# Fitting an antibody to an HNH nuclease domain-containing protein

The surface this antibody covers has two main parts. One is a loop rich in glutamate and tyrosine that runs into a helix. The other is the end of a second helix, where an aspartate gives way to a loop carrying isoleucine and proline. Both belong to an HNH nuclease domain-containing protein from Bacillota.

Target sequence: MFDYYHRKWKKKQKHILRLDKYKDRVAAMYGRTEEATTVHHIYPAEEYPEYAWCDWNLISVSQGSHNKLENRKTGELTVLGRQLMDITIPGRDWRNKA

Starting antibody Fv: VH: DVQLQESGPSLVKPSQTLSLTCSVTGDSIRTGRWSWIRKFPGNRLEYMGYVLNQGFTAYNPSLKSRISITRDTSKNQYYLDLNSVTTEDTATYYCANDNKGYWGQGTLVTVSA VL: DIVLTQSPATLSVTPGNSVSLSCRASQSVSSYLHWYQQKSHESPRLLIKAASKLMSGIPSRFSGSGSGTDFTLSINSVETEDFGMYFCQQILTENRTFGGGTKLEIK

Folding the sequences together gives this model.
Amino acid sequence: MFDYYHRKWKKKQKHILRLDKYKDRVAAMYGRTEEATTVHHIYPAEEYPEYAWCDWNLISVSQGSHNKLENRKTGELTVLGRQLMDITIPGRDWRNKA
Amino acid sequence: DVQLQESGPSLVKPSQTLSLTCSVTGDSIRTGRWSWIRKFPGNRLEYMGYVLNQGFTAYNPSLKSRISITRDTSKNQYYLDLNSVTTEDTATYYCANDNKGYWGQGTLVTVSA
Amino acid sequence: DIVLTQSPATLSVTPGNSVSLSCRASQSVSSYLHWYQQKSHESPRLLIKAASKLMSGIPSRFSGSGSGTDFTLSINSVETEDFGMYFCQQILTENRTFGGGTKLEIK
């Protein structure tokens, strides 16, 4: 099980938020500017633990975007969350596209 | 109800390519980890590799020079090609989504002259 | 690659008794370990996900414990249908290696 409360994870979240300049990168895909407050696993850590700490698998989001990507009761990806996962290629640095 | 079904030849000659098909119903192979796993005589299981979203693949290093896993999402099928087989490749071959616990029934492939 | 060592290789038991099967990893896999049962002429059946999560439809006499490098599958009051092979699989890394198996047989 991935431990979202571990100090190492909290440090990683801060790192990802800084990389994304505290902006919601999902909202930005739709032309909206929103502040990010958390980090979402594109490929879920439970099924893809080999990706759980990879920057390409971590994306800064607002709570609103996070709720659109993941069902908060079950932890399962929504249709939108699965679509984001489907377009994300392991190991590819989507942050630094030209 | 998700079902995986292996198909292909049961006998392959040494030096040939072993080619298998996994037909999937009840779930889409477009996303997720879709694997090939084999069981040797003597009950030893070996993870062979997988195909993932967008056709991304990863392979067992011991097989990397001769394995290829591909897919056809329009048919909801994915494939195993294992080149240059020897008698040591005789095994029961399974297609599986081991994240979700889905396994095919397995197909015995014998490599013999 | 992460090597999984299962012991014992064979475990003989009288139905009604309880058993424990061991899986030891060459390096920590945290809780990322699956347990499978495979009966003769059947596909592997996922029993325990992530070291301790019992899969739906699996009898409650099965349980899993452990983390890091040492893992245990427990079967309380073994039934005749439980005889067969048991495998552990680590799911932490891309090459999701299996243990060598434990054969559970009637004493």

All structures and binding outcomes here are computed predictions, not laboratory measurements. Antibody residues carry a VH or VL label, and all others belong to the target. Numbering runs sequentially along each chain.

## The light-chain edge and the target's Asp86

Trial 1 makes VL Leu92Thr, and predicted binding moves neither up nor down from the start. In CDR-L3, the leucine's backbone hydrogen-bonds to that of Glu50. Threonine only grazes Pro49 and Glu50, but VL Ile91 settles against Pro49, perhaps compensating. The starting design remains the current lead.

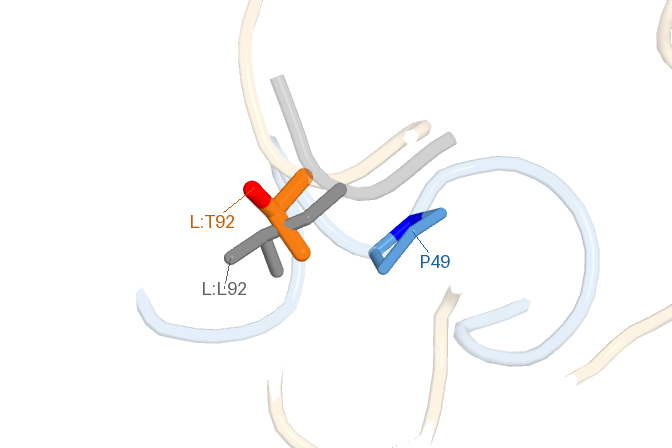
VL Leu92Thr near Pro49, with the old side chain gray, the new one orange and the target's residues blue. Only one of the repeated predictions is pictured each time, with dashes for its possible hydrogen bonds; the text counts only contacts that most of the models share.

Trial 2, VH Thr31Ser, outperforms the current lead in the model. This CDR-H1 threonine rests against Asp86, whereas serine hydrogen-bonds to it, possibly because the hydroxyl turns more freely without a neighboring methyl. VH Gln54 also gains contact with Ile87, while VL Leu92 loses its backbone bond. The serine is carried forward.

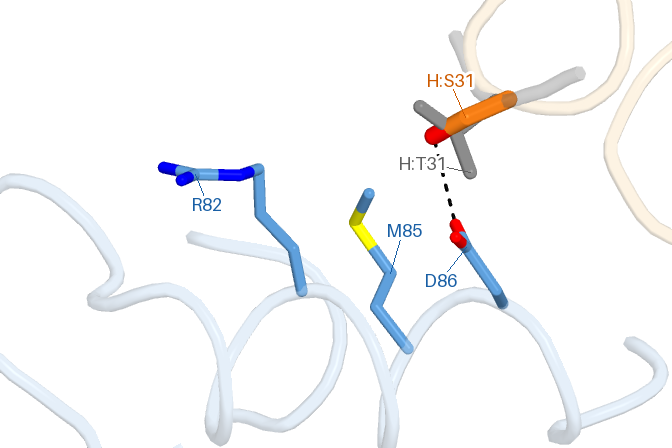
VH Thr31Ser beside Arg82, Met85 and Asp86.

Trial 3 repeats VL Leu92Thr on this new background, and the model says it likely has no effect. Contact with Pro49 largely passes from the leucine to VL Ile91. VH Arg33 loses its bond to the Glu47 backbone and VL Lys53 its salt bridge to Glu46, with no evident net cost. Leucine stays.

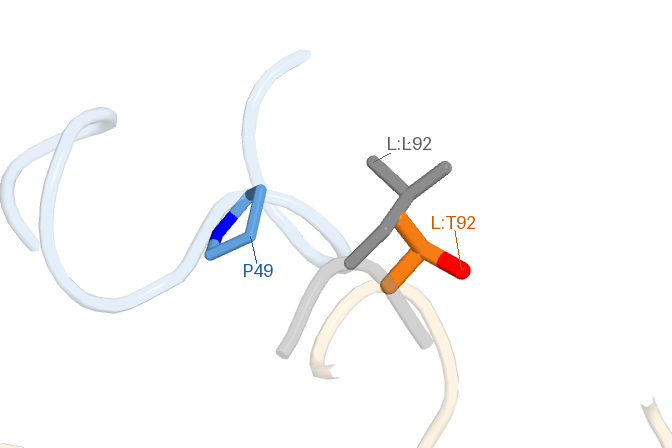
VL Leu92Thr next to Pro49.

## The heavy-chain loops

With VH Gln54Asn, in trial 4, the binder is predicted to underperform the current lead. The CDR-H2 glutamine bonds to the Asp86 backbone and lies against Asp86, Ile87 and Ile89. The shorter asparagine adds bonds to Tyr43 and the Thr88 backbone but leaves both isoleucines. Its neighbors may pay for this: VH Ser31 loses its bond to Asp86, VH Asn53 its bond to Tyr43, and VH Leu52 its contact with Tyr51.

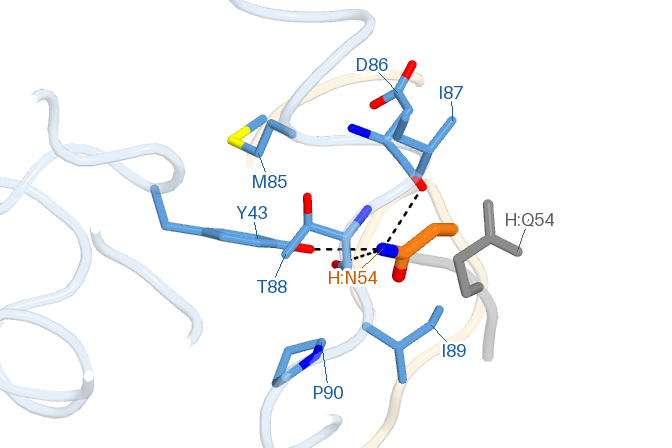
VH Gln54Asn with Tyr43 and the stretch from Met85 to Pro90.

If trial 5's VH Gln54Gly is tested, it is expected to come out behind the current lead. Glycine keeps none of the glutamine's contacts, which suggests that this position needs a side chain to reach the helix end.

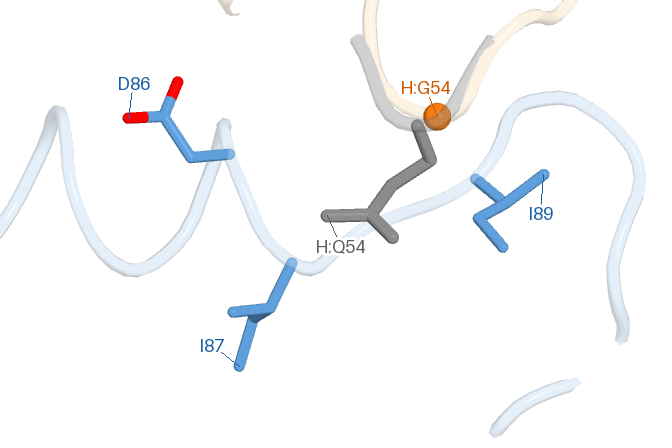
VH Gln54Gly facing Asp86, Ile87 and Ile89.

In trial 6, VH Asn99Ser does not alter predicted binding. The CDR-H3 asparagine bonds to the Glu47 backbone, while serine merely brushes that residue, so the bond seems to contribute little. The mutation is not kept.

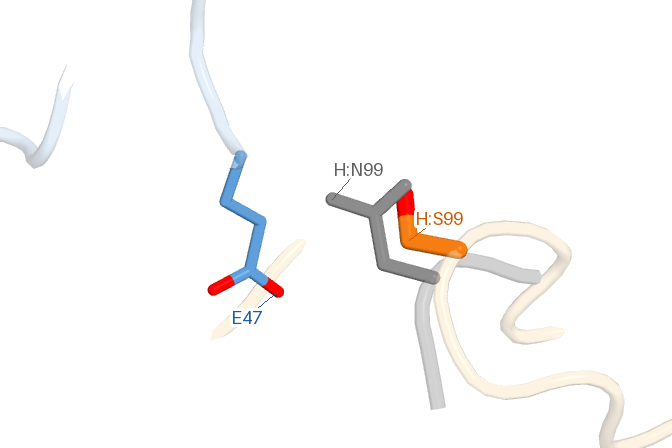
VH Asn99Ser beside Glu47.

After VH Leu52Met in trial 7, modelled binding moves downward. The CDR-H2 leucine nestles among Tyr43, Tyr48, Tyr51 and Pro90, and methionine retains only Tyr43 and Pro90. A branched side chain probably fits these rings better than a flexible, straight one. Gains elsewhere, including a salt bridge from VL Arg96 to Glu50, do not make up the difference.

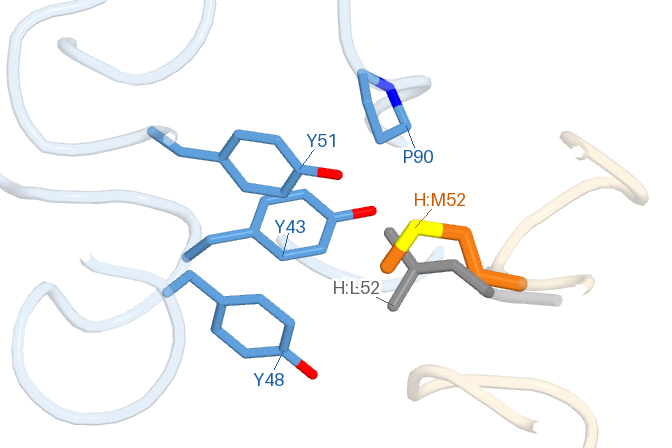
VH Leu52Met among Tyr43, Tyr48, Tyr51 and Pro90.

## Around the target's Tyr43 and Tyr51

Trial 8, VL Glu94Arg, underperforms the current lead in the prediction. The CDR-L3 glutamate only skims Glu50 and Tyr51, and arginine only skims Glu50, so direct contacts do not explain the drop. Nearby, VL Arg96 replaces VH Arg33 in bonding to the Glu47 backbone. An acidic surface does not necessarily reward added positive charge.

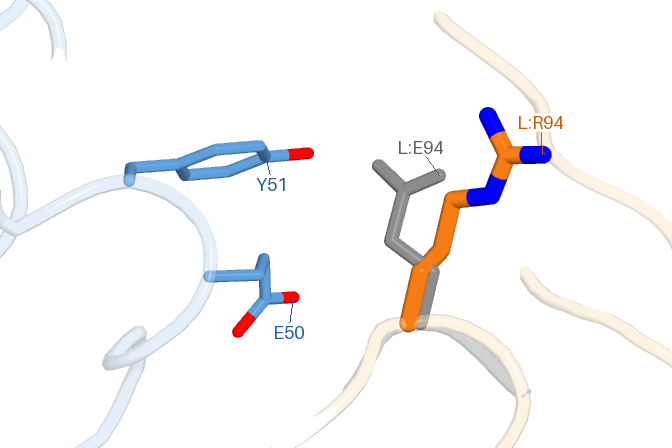
VL Glu94Arg near Glu50 and Tyr51.

Trial 9 combines VH Gln54Asn + VH Asn99Ser + VL Glu94Pro, which by the model likely diminishes binding a great deal. The asparagine repeats the exchange of contacts seen in trial 4, the serine gives up the Glu47 bond, and the proline makes no lasting contact. The extra damage may come from the proline or from the combination.

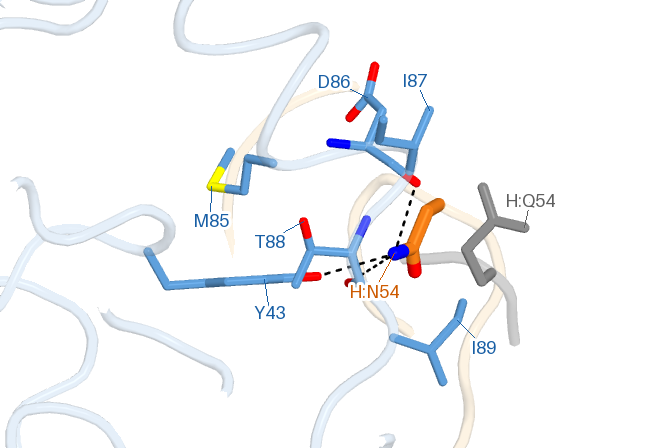
VH Gln54Asn with Tyr43 and the stretch from Met85 to Ile89.

Carrying VH Asn53Val, the binder in trial 10 is predicted to trail the current lead. This CDR-H2 asparagine bonds to Tyr43, Asp86 and the Met85 backbone. Valine has no polar group on its side chain and simply leans on Asp86. Next door, VH Gln54 loses its Asp86 bond and its Ile87 contact.

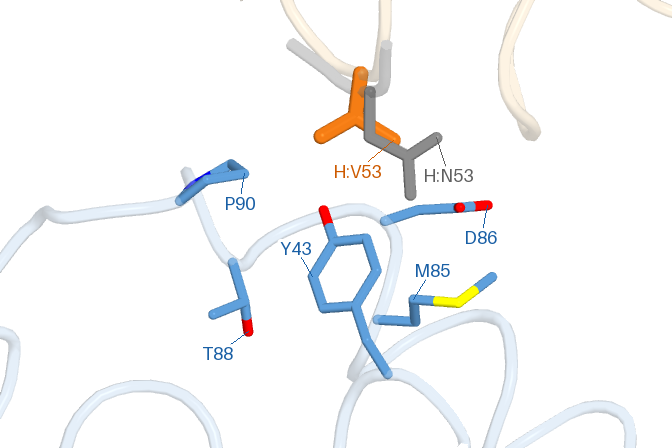
VH Asn53Val near Tyr43, Met85 and Asp86.

VH Tyr50Phe, in trial 11, is expected to come out ahead of the current lead. Removing the hydroxyl costs this CDR-H2 residue its bond to Tyr51, but VL Glu94 now bonds to that tyrosine instead, and VL Leu92 regains its backbone bond to Glu50. Since phenylalanine hardly meets Tyr51, the benefit may come from a better seated light chain. It joins VH Ser31 in the current lead.

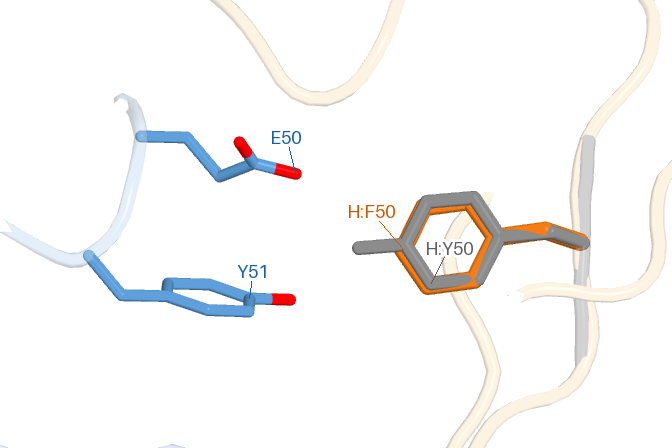
VH Tyr50Phe beside Glu50 and Tyr51.

## CDR-L3 and the acidic stretch

In trial 12, VH Asn99Asp + VL Leu92Val + VL Glu94Met sharply reduces predicted binding. The original residues bond to the Glu47 backbone, the Glu50 backbone and Tyr51, respectively. The variant cannot be placed reliably, so its contacts are unknown. Aspartate might repel Glu47, and methionine is a poor hydrogen-bond partner, but no single mutation can be blamed.

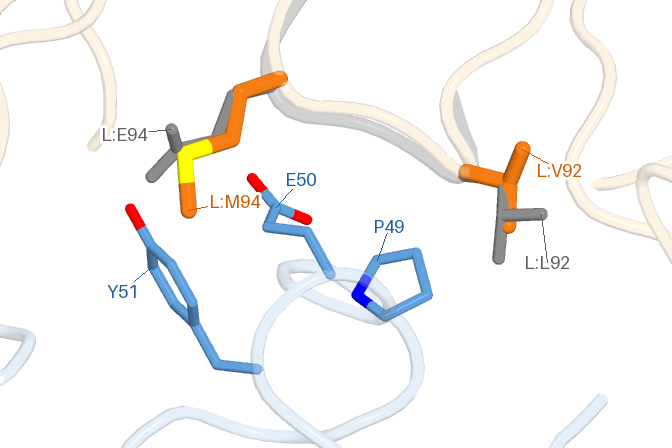
VL Glu94Met and VL Leu92Val, overlaid on the earlier design's pose, near Pro49, Glu50 and Tyr51.

After VH Ser31Gly + VH Phe56Met + VL Glu94Asp in trial 13, modelled binding moves steeply downward. The mutations remove a hydroxyl that bonds to Arg82 and Asp86, replace a ring resting on Pro90, and shorten the acid that reaches Tyr51. Again no dependable binding arrangement emerges, and the three effects cannot be separated.

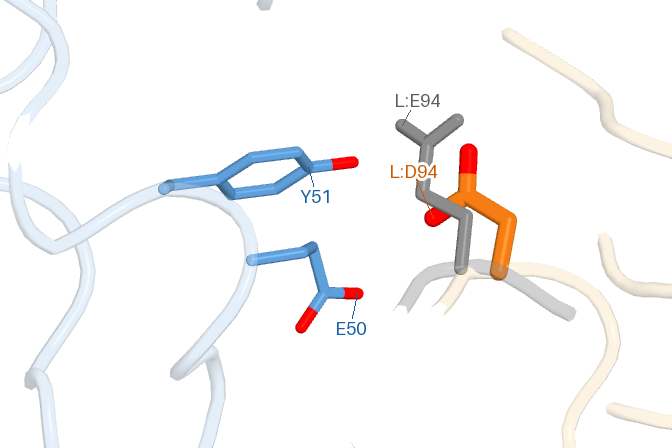
VL Glu94Asp near Glu50 and Tyr51.

Trial 14, VL Glu94Pro alone, falls far short of the current lead in the model. Proline still touches Glu50 but loses the glutamate's hold on Tyr51. The backbone bond from VL Leu92 to Glu50 also disappears, so the rigid ring may be reshaping the loop.

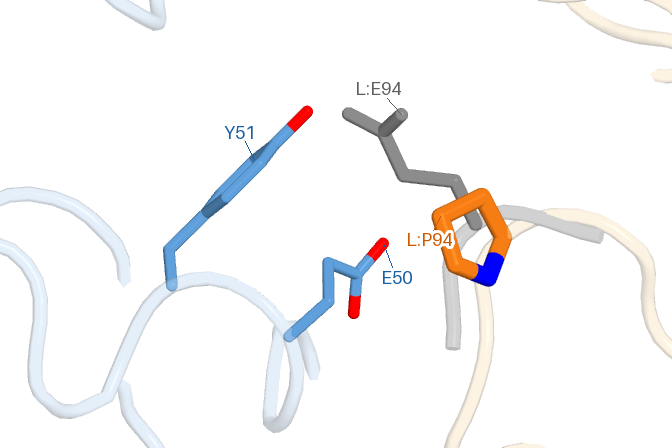
VL Glu94Pro beside Glu50 and Tyr51.

Trial 15 makes VL Arg96Asn, which the model says likely weakens binding severely. This CDR-L3 arginine bonds to the Glu47 backbone and forms a salt bridge with Glu50. The variant has no trustworthy placement, plausibly because a short, neutral side chain cannot do both jobs.

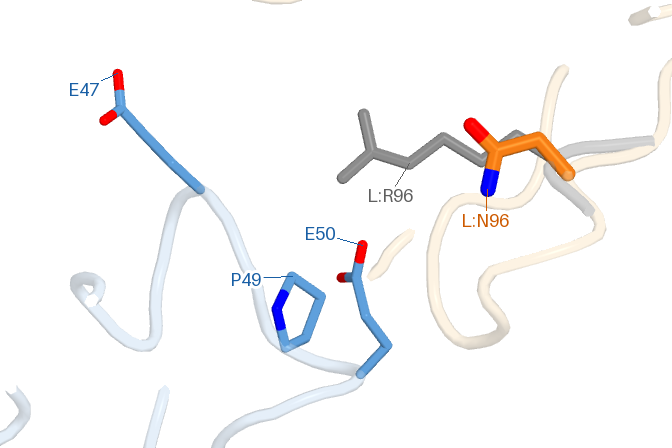
VL Arg96Asn, overlaid on the earlier design's pose, near Glu47, Pro49 and Glu50.

## CDR-H2 and CDR-L3 together

With VH Asn53Gly + VH Gln54Asn + VL Leu92Thr, the binder in trial 16 is predicted to outbind the current lead. Glycine gives up the bonds to Tyr43 and the Met85 backbone. VH Asn54 takes over Tyr43, bonds to the Asp86 and Thr88 backbones, and retains contact with Ile89. The threonine loses the backbone bond to Glu50, while VL Ile91 again meets Pro49.

VH Gln54Asn hurts the prediction in trial 4, where VH Asn53 is present. Perhaps adjacent asparagines compete for Tyr43 and glycine makes room, although this trial does not isolate that effect. All three mutations are carried forward.

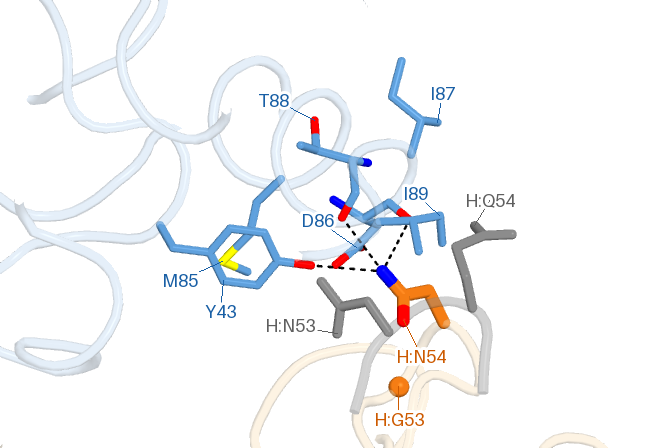
VH Gln54Asn and VH Asn53Gly with Tyr43 and the stretch from Met85 to Ile89.

Trial 17's reversal, VH Phe50Tyr, is expected to come out level with the current lead. The restored hydroxyl bonds to Tyr51, and VL Glu94 lets go of it. On this background the two partners seem interchangeable, so phenylalanine's earlier advantage appears to depend on context. Phenylalanine stays.

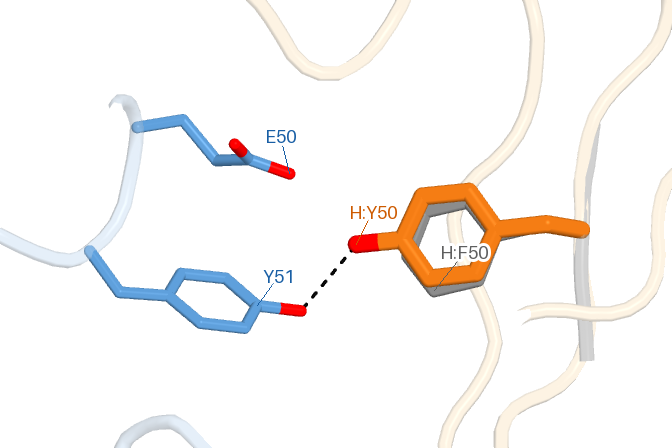
VH Phe50Tyr beside Glu50 and Tyr51.

In trial 18, VL Glu94Pro reduces predicted binding. Proline again abandons Tyr51 and rests against Glu50. VH Asn99 gains contact with Glu47 and VH Lys100 forms a salt bridge to it, which may explain why the loss is milder than in trial 14.

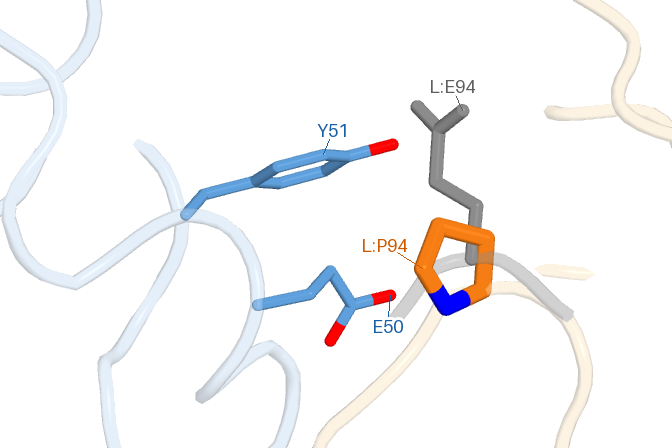
VL Glu94Pro near Glu50 and Tyr51.

## The whole interface

The best design comes from trial 16 and carries VH Thr31Ser + VH Tyr50Phe + VH Asn53Gly + VH Gln54Asn + VL Leu92Thr. It is predicted to bind far better than the start, with a confidently modelled interface.

Final sequence: VH: DVQLQESGPSLVKPSQTLSLTCSVTGDSIRSGRWSWIRKFPGNRLEYMGFVLGNGFTAYNPSLKSRISITRDTSKNQYYLDLNSVTTEDTATYYCANDNKGYWGQGTLVTVSA VL: DIVLTQSPATLSVTPGNSVSLSCRASQSVSSYLHWYQQKSHESPRLLIKAASKLMSGIPSRFSGSGSGTDFTLSINSVETEDFGMYFCQQITTENRTFGGGTKLEIK

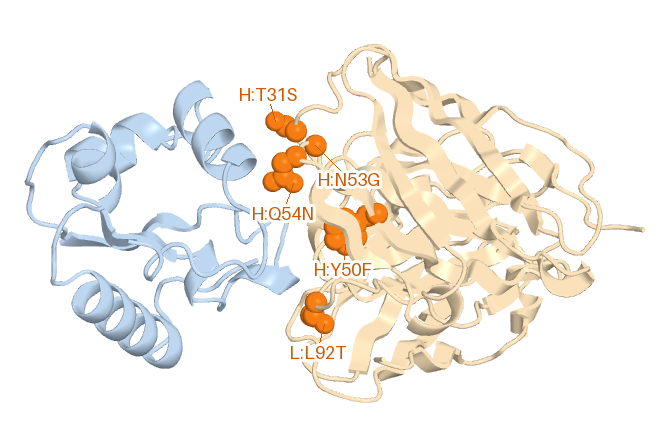
The final complex, with the target pale blue, the binder pale orange and side chains that differ from the start as orange spheres.

Around the target's Asp86, the predictions favor small hydrogen-bonding side chains: serine at VH 31, and asparagine at VH 54 in the company of glycine at VH 53. With asparagine at VH 53, glutamine is preferred at VH 54. Branched, hydrophobic VH Leu52 suits Tyr43 and Pro90, and VH Phe56 also covers Pro90, though it is never changed alone.

Along the acidic stretch, they favor long, positive VL Arg96, which shares Glu50 with VH Arg33, and glutamate at VL 94 near Tyr51. VL 92 tolerates threonine, VH 99 tolerates serine, and VH 50 accepts phenylalanine or tyrosine in the final design. The predictions argue against methionine at VH 52, valine at VH 53, glycine at VH 54, proline or arginine at VL 94, and asparagine at VL 96.